The target is a four helix bundle protein from Candidatus Komeilibacteria.

Target sequence: MQHQNAARGSWFKLSLAEQLGNVGSEYDRASKWRKQNDARFQNAFDRFLELLDLTIADGRHSFSRKRELLRLRETACSELTQTTDTSVDLSNYFHRFALLARKAV

Starting binder sequence: SLEKAEKEMLDIAKEIKKEKSEEEQLKLAEKISKELAKKYNIDEDDVIMPIIGLLILIGGSGSSSSSSLSSYLSSSSFSSSDLFSLLLSNIANN

The predicted pose of the binder on its target:
């Protein structure tokens, strides 16, 4: 998609911490509206997947790192789609990268 | 050995958790990640990711196996070929 190619260029200049920090913001928004299961949830969930999939597509990440990101994606989708009990652990995981990114900048 | 390397990583995570604030914990985690990356000639990002995972695991339940993050960290994919296993292998082999 044309706008995704432009967004990929900008996204691939970000550090891992910046990428995961932004992914975490969308995860938290999706989690916030999960029970409502309305447009706010769907928009945040779609945005979360988009950013995480861009992160996985980043050629700078090693195979092992991409495998870890794919496992993260699987866990996050399970948490957000009511297959298991929700927890704050994944939000806290992403939040740490947001904090690392602010220091790095 | 892998068991020794695993204990060393757990001890590192526990040491990081002793810092008074989240900001200081992450400052120390970043410092240790740089040191380990240089020592074992691996990418710093491949060290910081498993360290952050351990910090969350410890903070959530300590040594409990019923942690809600356990499916992320202890799944067959994680235990067989993930960044944590690779990091442990590098430490175990010097």
């Amino acid at each position: 998609m044309q706008h995704q190619n432009a967004a990929r260029g900008s996204w691939f200049k970000l550090s891992l911490a910046e990428q995961l920090g932004n992914v975490g913001s969308e995860y938290d928004r999706a989690s916030k509206w999960r029970k409502q299961n309305d447009a706010r949830f769907q928009n945040a969930f779609d945005r979360f997947l988009e950013l995480l999939d861009l992160t996985i597509a980043d050629g700078r990440h090693s195979f092992s790192r991409k495998r870890e990101l794919l496992r993260l994606r699987e866990t996050a989708c399970s948490e957000l789609t009511q297959t298991t009990d929700t927890s704050v652990d994944l939000s806290n995981y992403f939040h740490r990268f947001a904090l690392l990114a602010r220091k790095a900048v | 050995s892998l068991e020794k390397a695993e204990k060393e990583m757990l001890d590192i995570a526990k040491e990081i958790k002793k810092e008074k604030s989240e900001e200081e914990q992450l400052k120390l985690a970043e410092k240790i990640s740089k040191e380990l990356a240089k020592k074992y000639n691996i990418d710093e990002d491949d060290v910081i990711m498993p360290i952050i995972g351990l910090l969350i695991l410890i903070g959530g339940s300590g040594s409990s196996s019923s942690s809600s993050l356990s499916s992320y960290l202890s799944s067959s994919s994680f235990s067989s070929s993930d960044l944590f296993s690779l990091l442990l292998s590098n430490i175990a082999n010097n």

All structures and binding effects described here are computed, and none is measured.

## Candidate 1

Glu22Leu replaces a binder glutamate that lies against target Arg96 and Leu99, forming a salt bridge with the arginine. Ile56Val shortens a side chain touching target Asp89, Asn92, Tyr93 and Arg96. The calculation favors the pair, and this candidate becomes the reference, the best design so far. Both positions keep their packing partners, suggesting that nonpolar contact can replace the salt bridge, although neither mutation is tested alone.

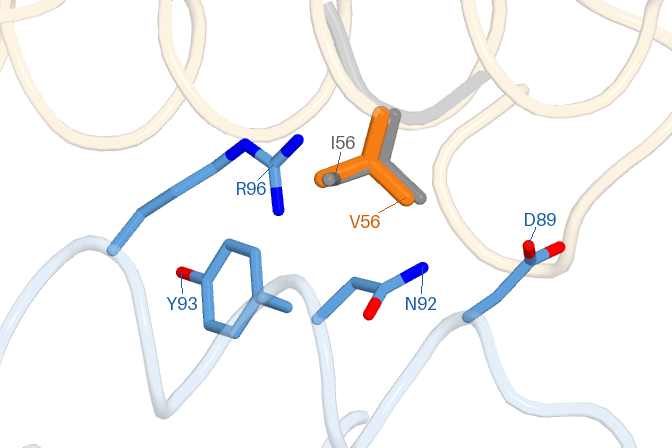
Ile56Val, with the old side chain gray, the new one orange, and target Asp89, Asn92, Tyr93 and Arg96 blue. These views use one predicted model apiece and draw its polar contacts as dashes; the description keeps to bonds found in a majority of the models.

## Candidate 2

Leu26Met alters a helix 2 contact with target Arg96 and Leu99, and Ile52Thr a helix 3 contact with target Tyr93, Arg96, Phe97 and Leu100. The effect is predicted to be neutral, so the reference stands. The methionine gains target Leu100 as the threonine loses it, possibly an even exchange.

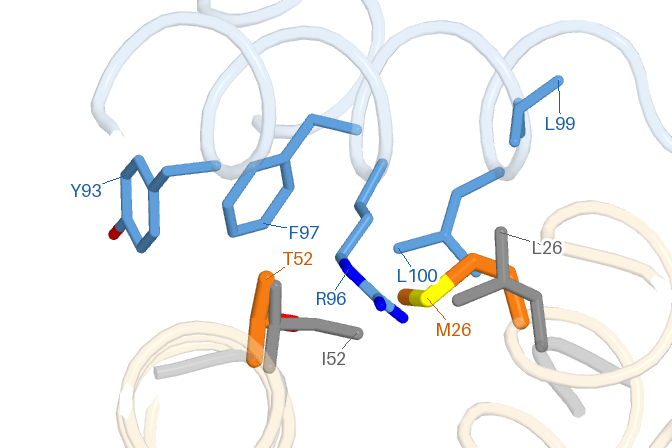
Ile52Thr and Leu26Met beside target Tyr93, Arg96, Phe97, Leu99 and Leu100.

## Candidate 3

Asp82Glu and Leu83Ile modify helix 5. The aspartate pairs with target Arg67 and makes a backbone hydrogen bond to Glu68, while the leucine rests on target Ser64, Arg65 and Glu68. Predicted to be harmless, the mutations bring no gain and are not retained. The salt bridge and packing survive, as befits conservative replacements, and the glutamate also reaches target Phe63 and Ser64.

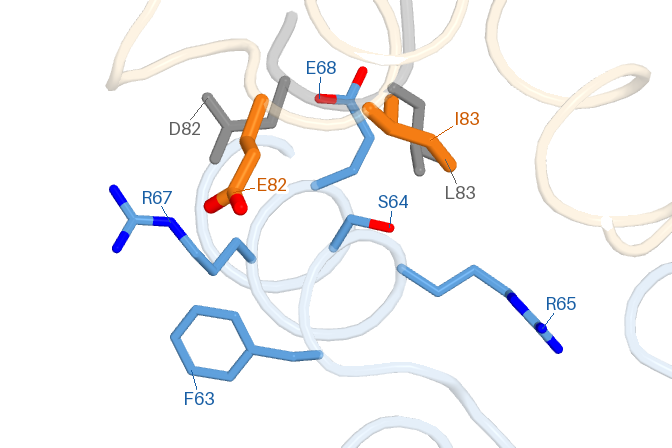
Leu83Ile and Asp82Glu with target Phe63, Ser64, Arg65, Arg67 and Glu68.

## Candidate 4

Met49Phe replaces a helix 3 residue nestled among target Leu16, Arg65, Glu68 and Phe97, and Ser81Leu a loop serine hydrogen-bonded to that glutamate. The calculation strongly disfavors this candidate. The phenylalanine holds only target Leu16 and Phe97, and the hydrogen bond disappears. A rigid ring may fit less well than flexible methionine, but the lost polar contact could also matter.

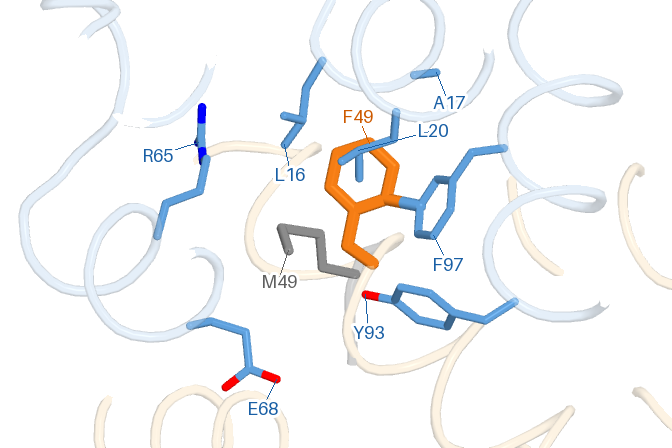
Met49Phe among target Leu16, Arg65, Glu68 and Phe97.

## Candidate 5

Lys27Leu removes a like charge near target Lys103, while Met49Lys and Ile52Leu change two hydrophobic residues that share target Phe97. Together they are predicted to be very harmful. The binder cannot be placed reliably, so its new contacts are unknown. One plausible cause is the cost of burying a lysine near target Leu16 and Phe97.

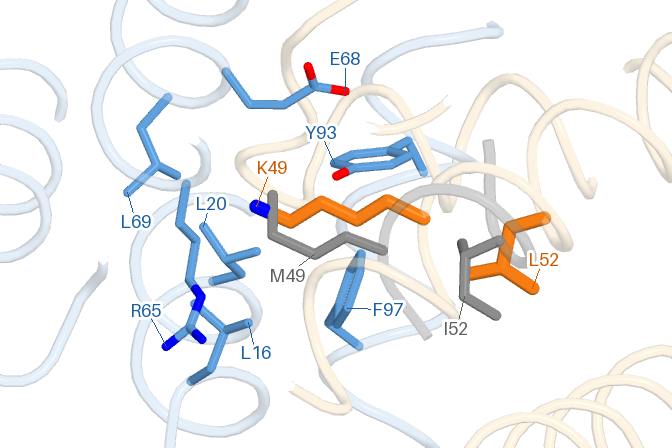
Met49Lys and Ile52Leu, overlaid on the earlier pose, with target Leu16, Arg65, Glu68, Tyr93 and Phe97.

## Candidate 6

Glu23Asn changes a salt-bridge partner of target Lys103, and Phe78Tyr adds a hydroxyl to a loop residue touching target Leu90 and Tyr93. The calculation has no preference, leaving the reference in place. The asparagine only grazes target Leu99, and the tyrosine moves to target Leu72. The salt bridge appears dispensable, and the ring may find a comparable surface.

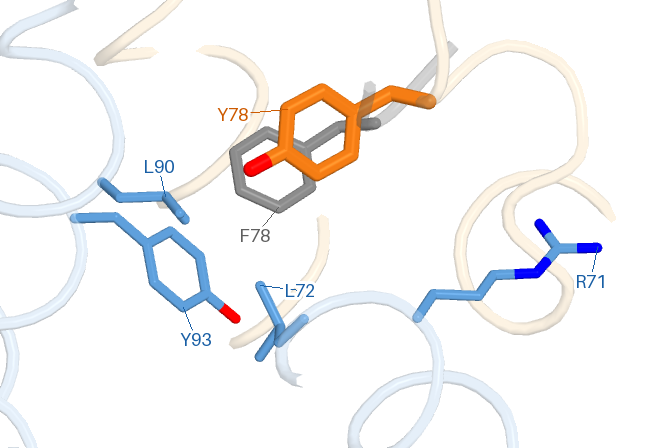
Phe78Tyr near target Arg71, Leu72, Leu90 and Tyr93.

## Candidate 7

Leu26Val and Ile52Met vary two residues packed against target Arg96, the first also touching Leu99 and the second Tyr93, Phe97 and Leu100. The pair is predicted to be harmless but is not adopted. Contact with target Leu100 again passes from binder position 52 to 26, suggesting that this surface accepts several side-chain shapes.

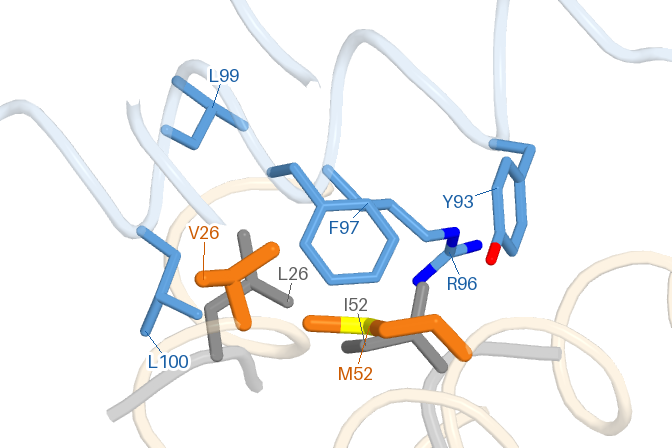
Ile52Met and Leu26Val with target Tyr93, Arg96, Phe97, Leu99 and Leu100.

## Candidate 8

Lys27Glu reverses the charge beside target Lys103, and Glu30Asp shortens a residue resting on target Leu100. This candidate is neither favored nor disfavored. The new glutamate forms a salt bridge with the lysine, while the aspartate scarcely reaches the leucine. Gain and loss may cancel, or both may be small.

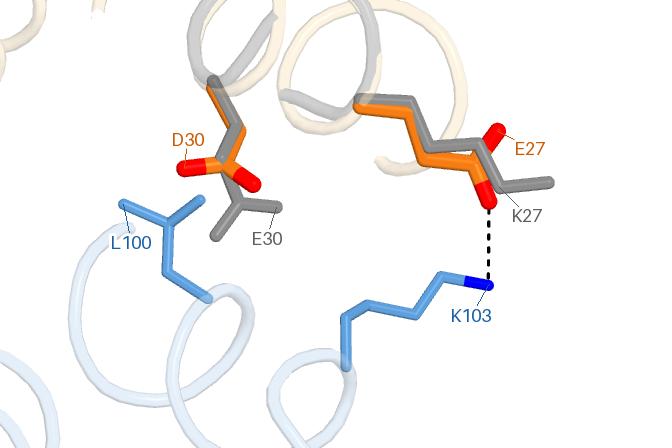
Lys27Glu and Glu30Asp beside target Leu100 and Lys103.

## Candidate 9

Met49Val and Leu83Tyr replace residues that both touch target Arg65 and Glu68, with the methionine extending to Leu16 and Phe97. The predicted effect is severely harmful. The valine retains only target Phe97, whereas the tyrosine keeps the leucine's partners. Lost reach at position 49 is a likely cause, though the tyrosine's bulk cannot be excluded.

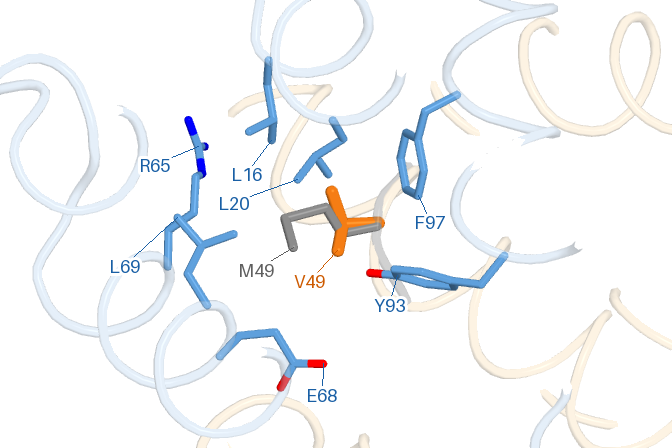
Met49Val among target Leu16, Arg65, Glu68 and Phe97.

## Candidate 10

Leu22Ile alters a contact with target Arg96 and Leu99, Glu23Trp a salt bridge to target Lys103, and Phe78His a contact with target Leu90 and Tyr93. The set is predicted to be neutral, and the reference is unchanged. The isoleucine keeps both partners and the tryptophan lies against target Leu99 and Lys103, perhaps compensating for a histidine that makes no lasting contact.

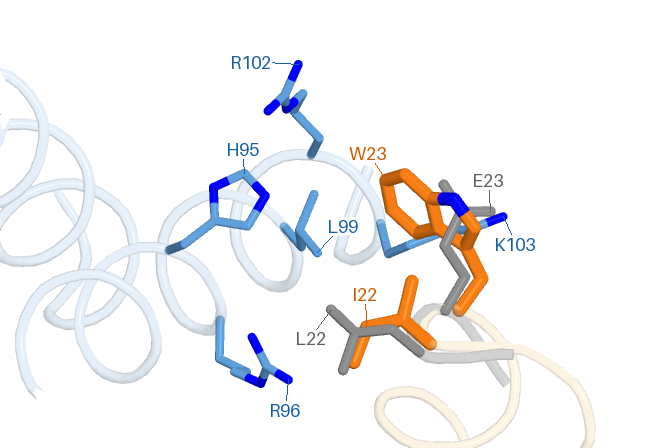
Leu22Ile and Glu23Trp near target Arg96, Leu99 and Lys103.

## Candidate 11

Lys27Ser removes the positive charge near target Lys103. Asp45Asn neutralizes a residue that touches target Leu16 and pairs with Arg65. The calculation finds the combination harmless, without benefit. The serine makes little contact, and the asparagine preserves the packing without the salt bridge, perhaps because binder Asp43 and Asp46 suffice to balance the arginine.

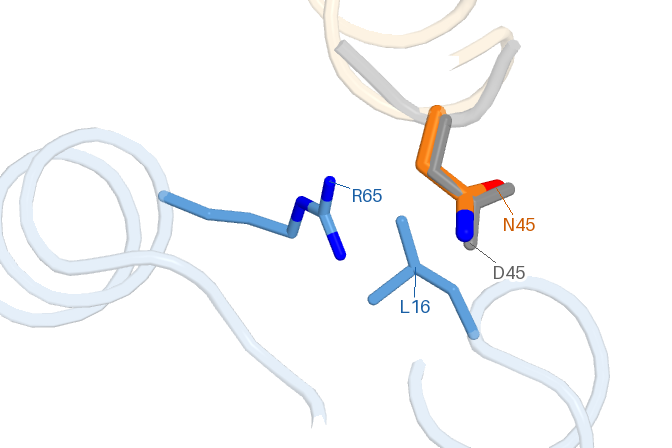
Asp45Asn beside target Leu16 and Arg65.

## Candidate 12

Asp46Lys reverses a charge paired with target Arg65, while Leu83Tyr enlarges the residue on target Ser64, Arg65 and Glu68. The candidate is heavily disfavored by the calculation, and no dependable binding geometry emerges. Repulsion from the arginine is plausible, but Leu83Tyr also occurs in the strongly disfavored candidate 9 and may share responsibility.

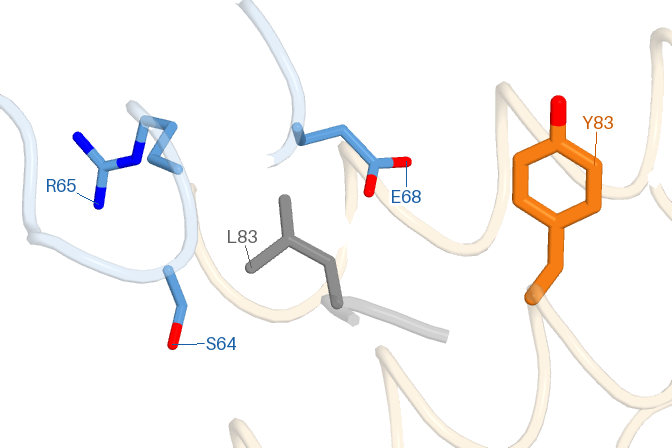
Leu83Tyr, overlaid on the earlier pose, with target Ser64, Arg65 and Glu68.

## Candidate 13

Leu22Gly removes a side chain touching target Arg96 and Leu99, and Val56Ala trims one touching target Asp89, Asn92, Tyr93 and Arg96. Gly60Ala changes a loop residue without a stable partner. The three are predicted to be highly harmful. Binder Gly22 disengages, Ala56 keeps only target Tyr93, and Ala60 merely brushes target Ser87. Lost packing probably explains this, and glycine may also loosen helix 2.

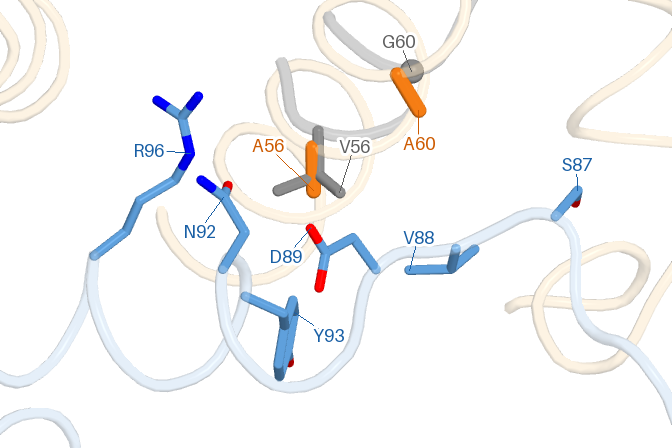
Val56Ala and Gly60Ala near target Ser87, Asp89, Asn92, Tyr93 and Arg96.

## Candidate 14

Glu30Gln neutralizes the residue on target Leu100, and Asp45Tyr replaces the acid against target Leu16 and Arg65. The calculation favors neither candidate nor reference. The binder shifts, with the glutamine still on target Leu100 and the tyrosine touching only target Leu16. Again, the charge at position 45 appears optional.

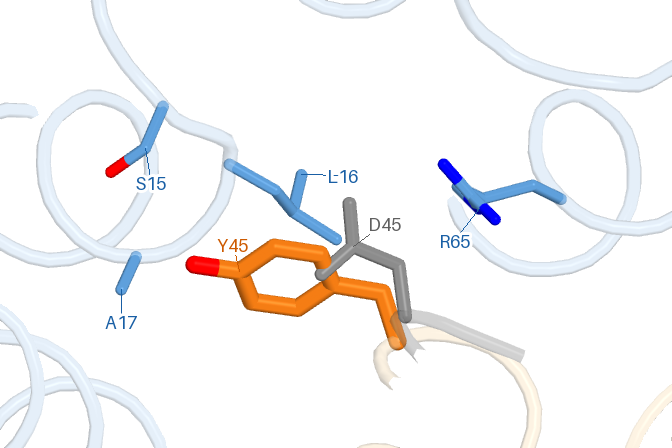
Asp45Tyr with target Ser15, Leu16, Ala17 and Arg65.

## Candidate 15

Leu26Met revisits the contact with target Arg96 and Leu99, and Ser79Tyr changes a loop residue with no persistent partner. Asp82Pro replaces the acid bonded to target Arg67 and Glu68. This combination is predicted to be helpful and becomes the reference. The methionine adds target Leu100, the proline settles against target Arg67 and Arg71, and the tyrosine remains unengaged. Binder Gln25 and Leu55 also gain contact with target Arg96. Proline may stiffen the start of helix 5 while supplying packing, though its contribution is not isolated.

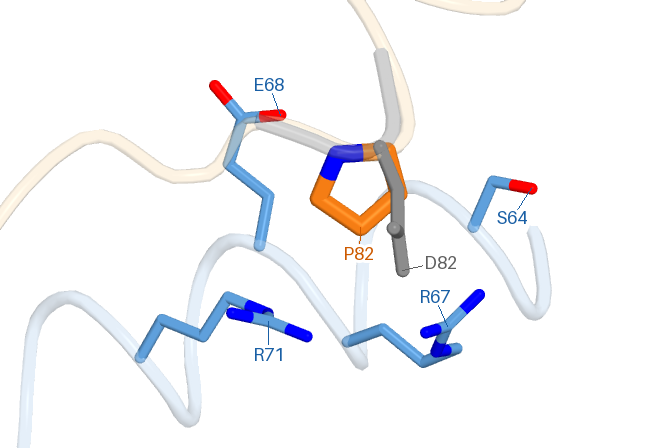
Asp82Pro beside target Ser64, Arg67, Glu68 and Arg71.

## Candidate 16

Asn41Gly alters a loop residue lacking steady contact, Ile52Thr the residue on target Tyr93, Arg96 and Phe97, and Leu83Val the residue on target Ser64, Arg65 and Glu68. Against the new reference, the set is predicted to be neutral and is not kept. The threonine and valine preserve those packing partners, which may explain the tolerance despite lost backbone hydrogen bonds to target Glu68 and Arg71.

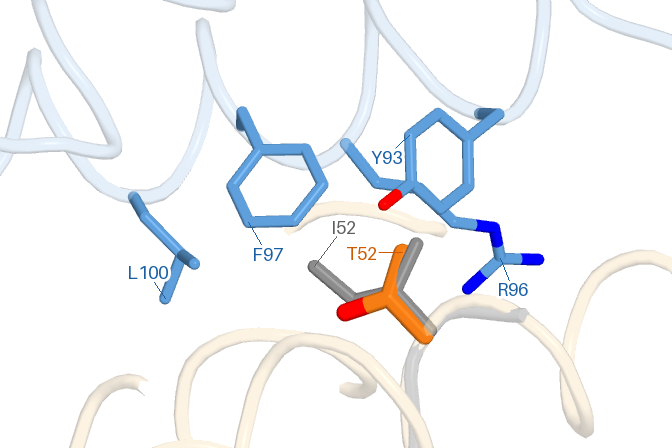
Ile52Thr with target Tyr93, Arg96, Phe97 and Leu100.

## Candidate 17

Leu55Phe enlarges a helix 3 residue on target Arg96, and Ser77Thr adds a methyl group to a loop residue without regular contact. The calculation disfavors the pair. The phenylalanine stays on the arginine, and the threonine just reaches target Arg71. Binder Met49 loses target Leu69, and binder Ser80 loses its backbone hydrogen bond to target Arg71. The penalty may therefore be indirect, since contacts at the mutated sites do not explain it.

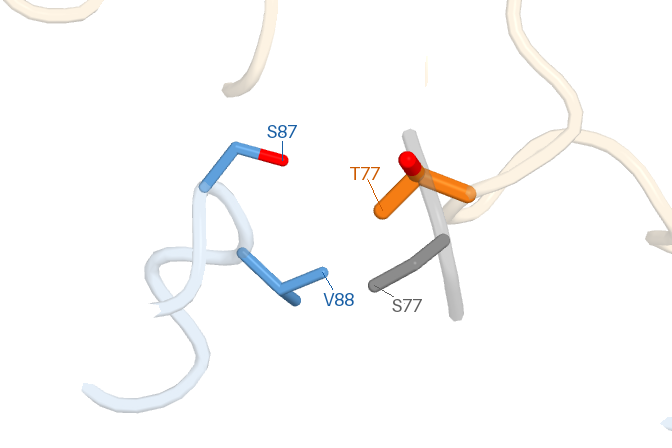
Ser77Thr with target Ser87 and Val88.

## Candidate 18

Ser77Pro changes the same unengaged serine, Ser81Gly removes a hydroxyl bonded to target Glu68, and Leu86Gln replaces a residue grazing target Ser64. These mutations are predicted to be harmless, and the reference holds. The proline touches target Thr75 and makes a backbone hydrogen bond to Arg71, while the glutamine bonds to target Ser64. These gains may offset the hydrogen bonds lost at binder positions 80 and 81.

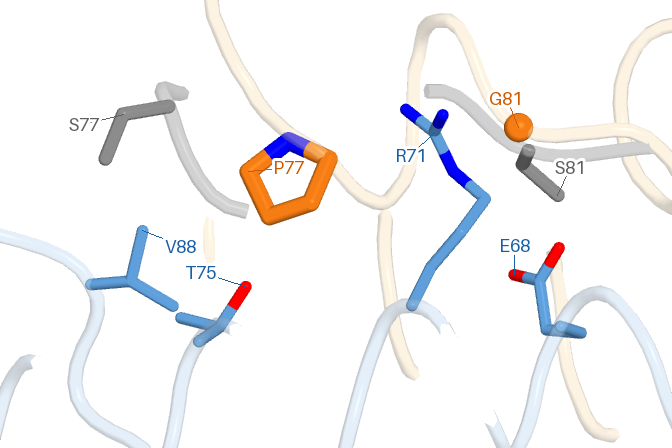
Ser77Pro and Ser81Gly, with the old binder overlaid on the new pose, near target Glu68, Arg71, Thr75 and Val88.

## Candidate 19

Ser80Gln replaces the loop residue with a backbone hydrogen bond to target Arg71, and Leu83Val shortens the contact with target Ser64, Arg65 and Glu68. Neither help nor harm is predicted. The glutamine makes only glancing contact with target Arg71, while the valine keeps its packing partners, suggesting that the backbone bond is not essential.

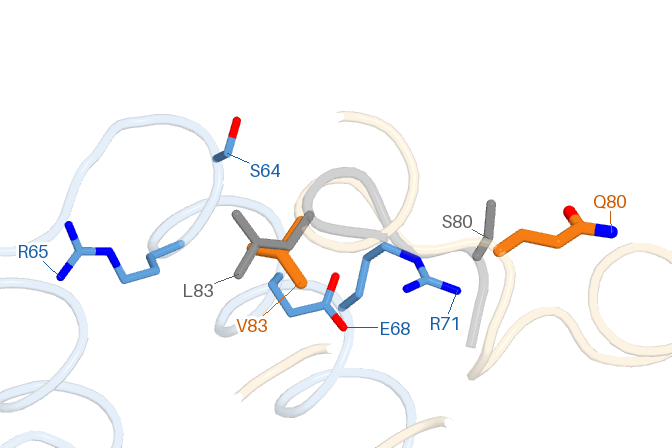
Leu83Val and Ser80Gln with target Ser64, Arg65, Glu68 and Arg71.

## The resulting design

Candidate 15 is the best design overall and is favored over the start by the calculation. It carries Glu22Leu, Leu26Met, Ile56Val, Ser79Tyr and Asp82Pro, and its interface is modelled with confidence.

Final binder sequence: SLEKAEKEMLDIAKEIKKEKSLEEQMKLAEKISKELAKKYNIDEDDVIMPIIGLLVLIGGSGSSSSSSLSSYLSSSSFYSSPLFSLLLSNIANN

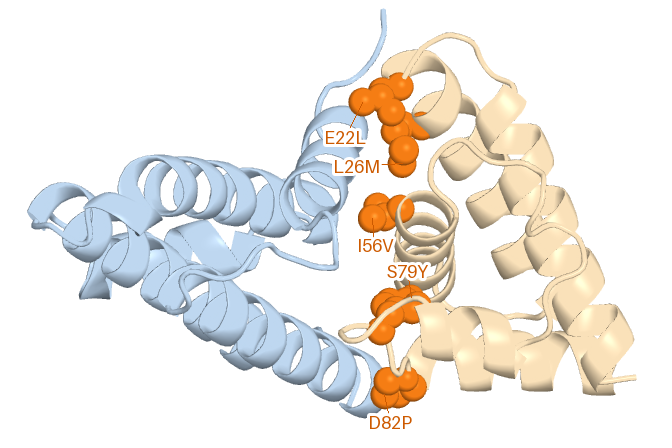
The final complex, with the target pale blue, the binder pale orange and side chains that differ from the start as orange spheres.

The predictions favor a binder that packs against two target regions. Along target Tyr93, Arg96, Phe97, Leu99 and Leu100, they favor medium-sized, mostly nonpolar side chains: leucine or isoleucine at binder position 22, methionine at 26, leucine at 55 and valine at 56. Position 52 accepts isoleucine, methionine or threonine. Around target Leu16, Arg65 and Glu68, they favor the long, flexible binder Met49, an aliphatic residue at 83 and proline at 82, with acidic residues facing the arginine. Individual salt bridges from binder positions 22, 23, 45 and 82 appear expendable.

The changes to avoid are inferred from combined mutations. The calculation disfavors candidates that make binder position 49 aromatic, charged or short, strip down positions 22 and 56, reverse the charge at 46, or place an aromatic ring at 55 or 83. Overall, it favors preserving close, well-sized packing over adding charge pairs or bulk.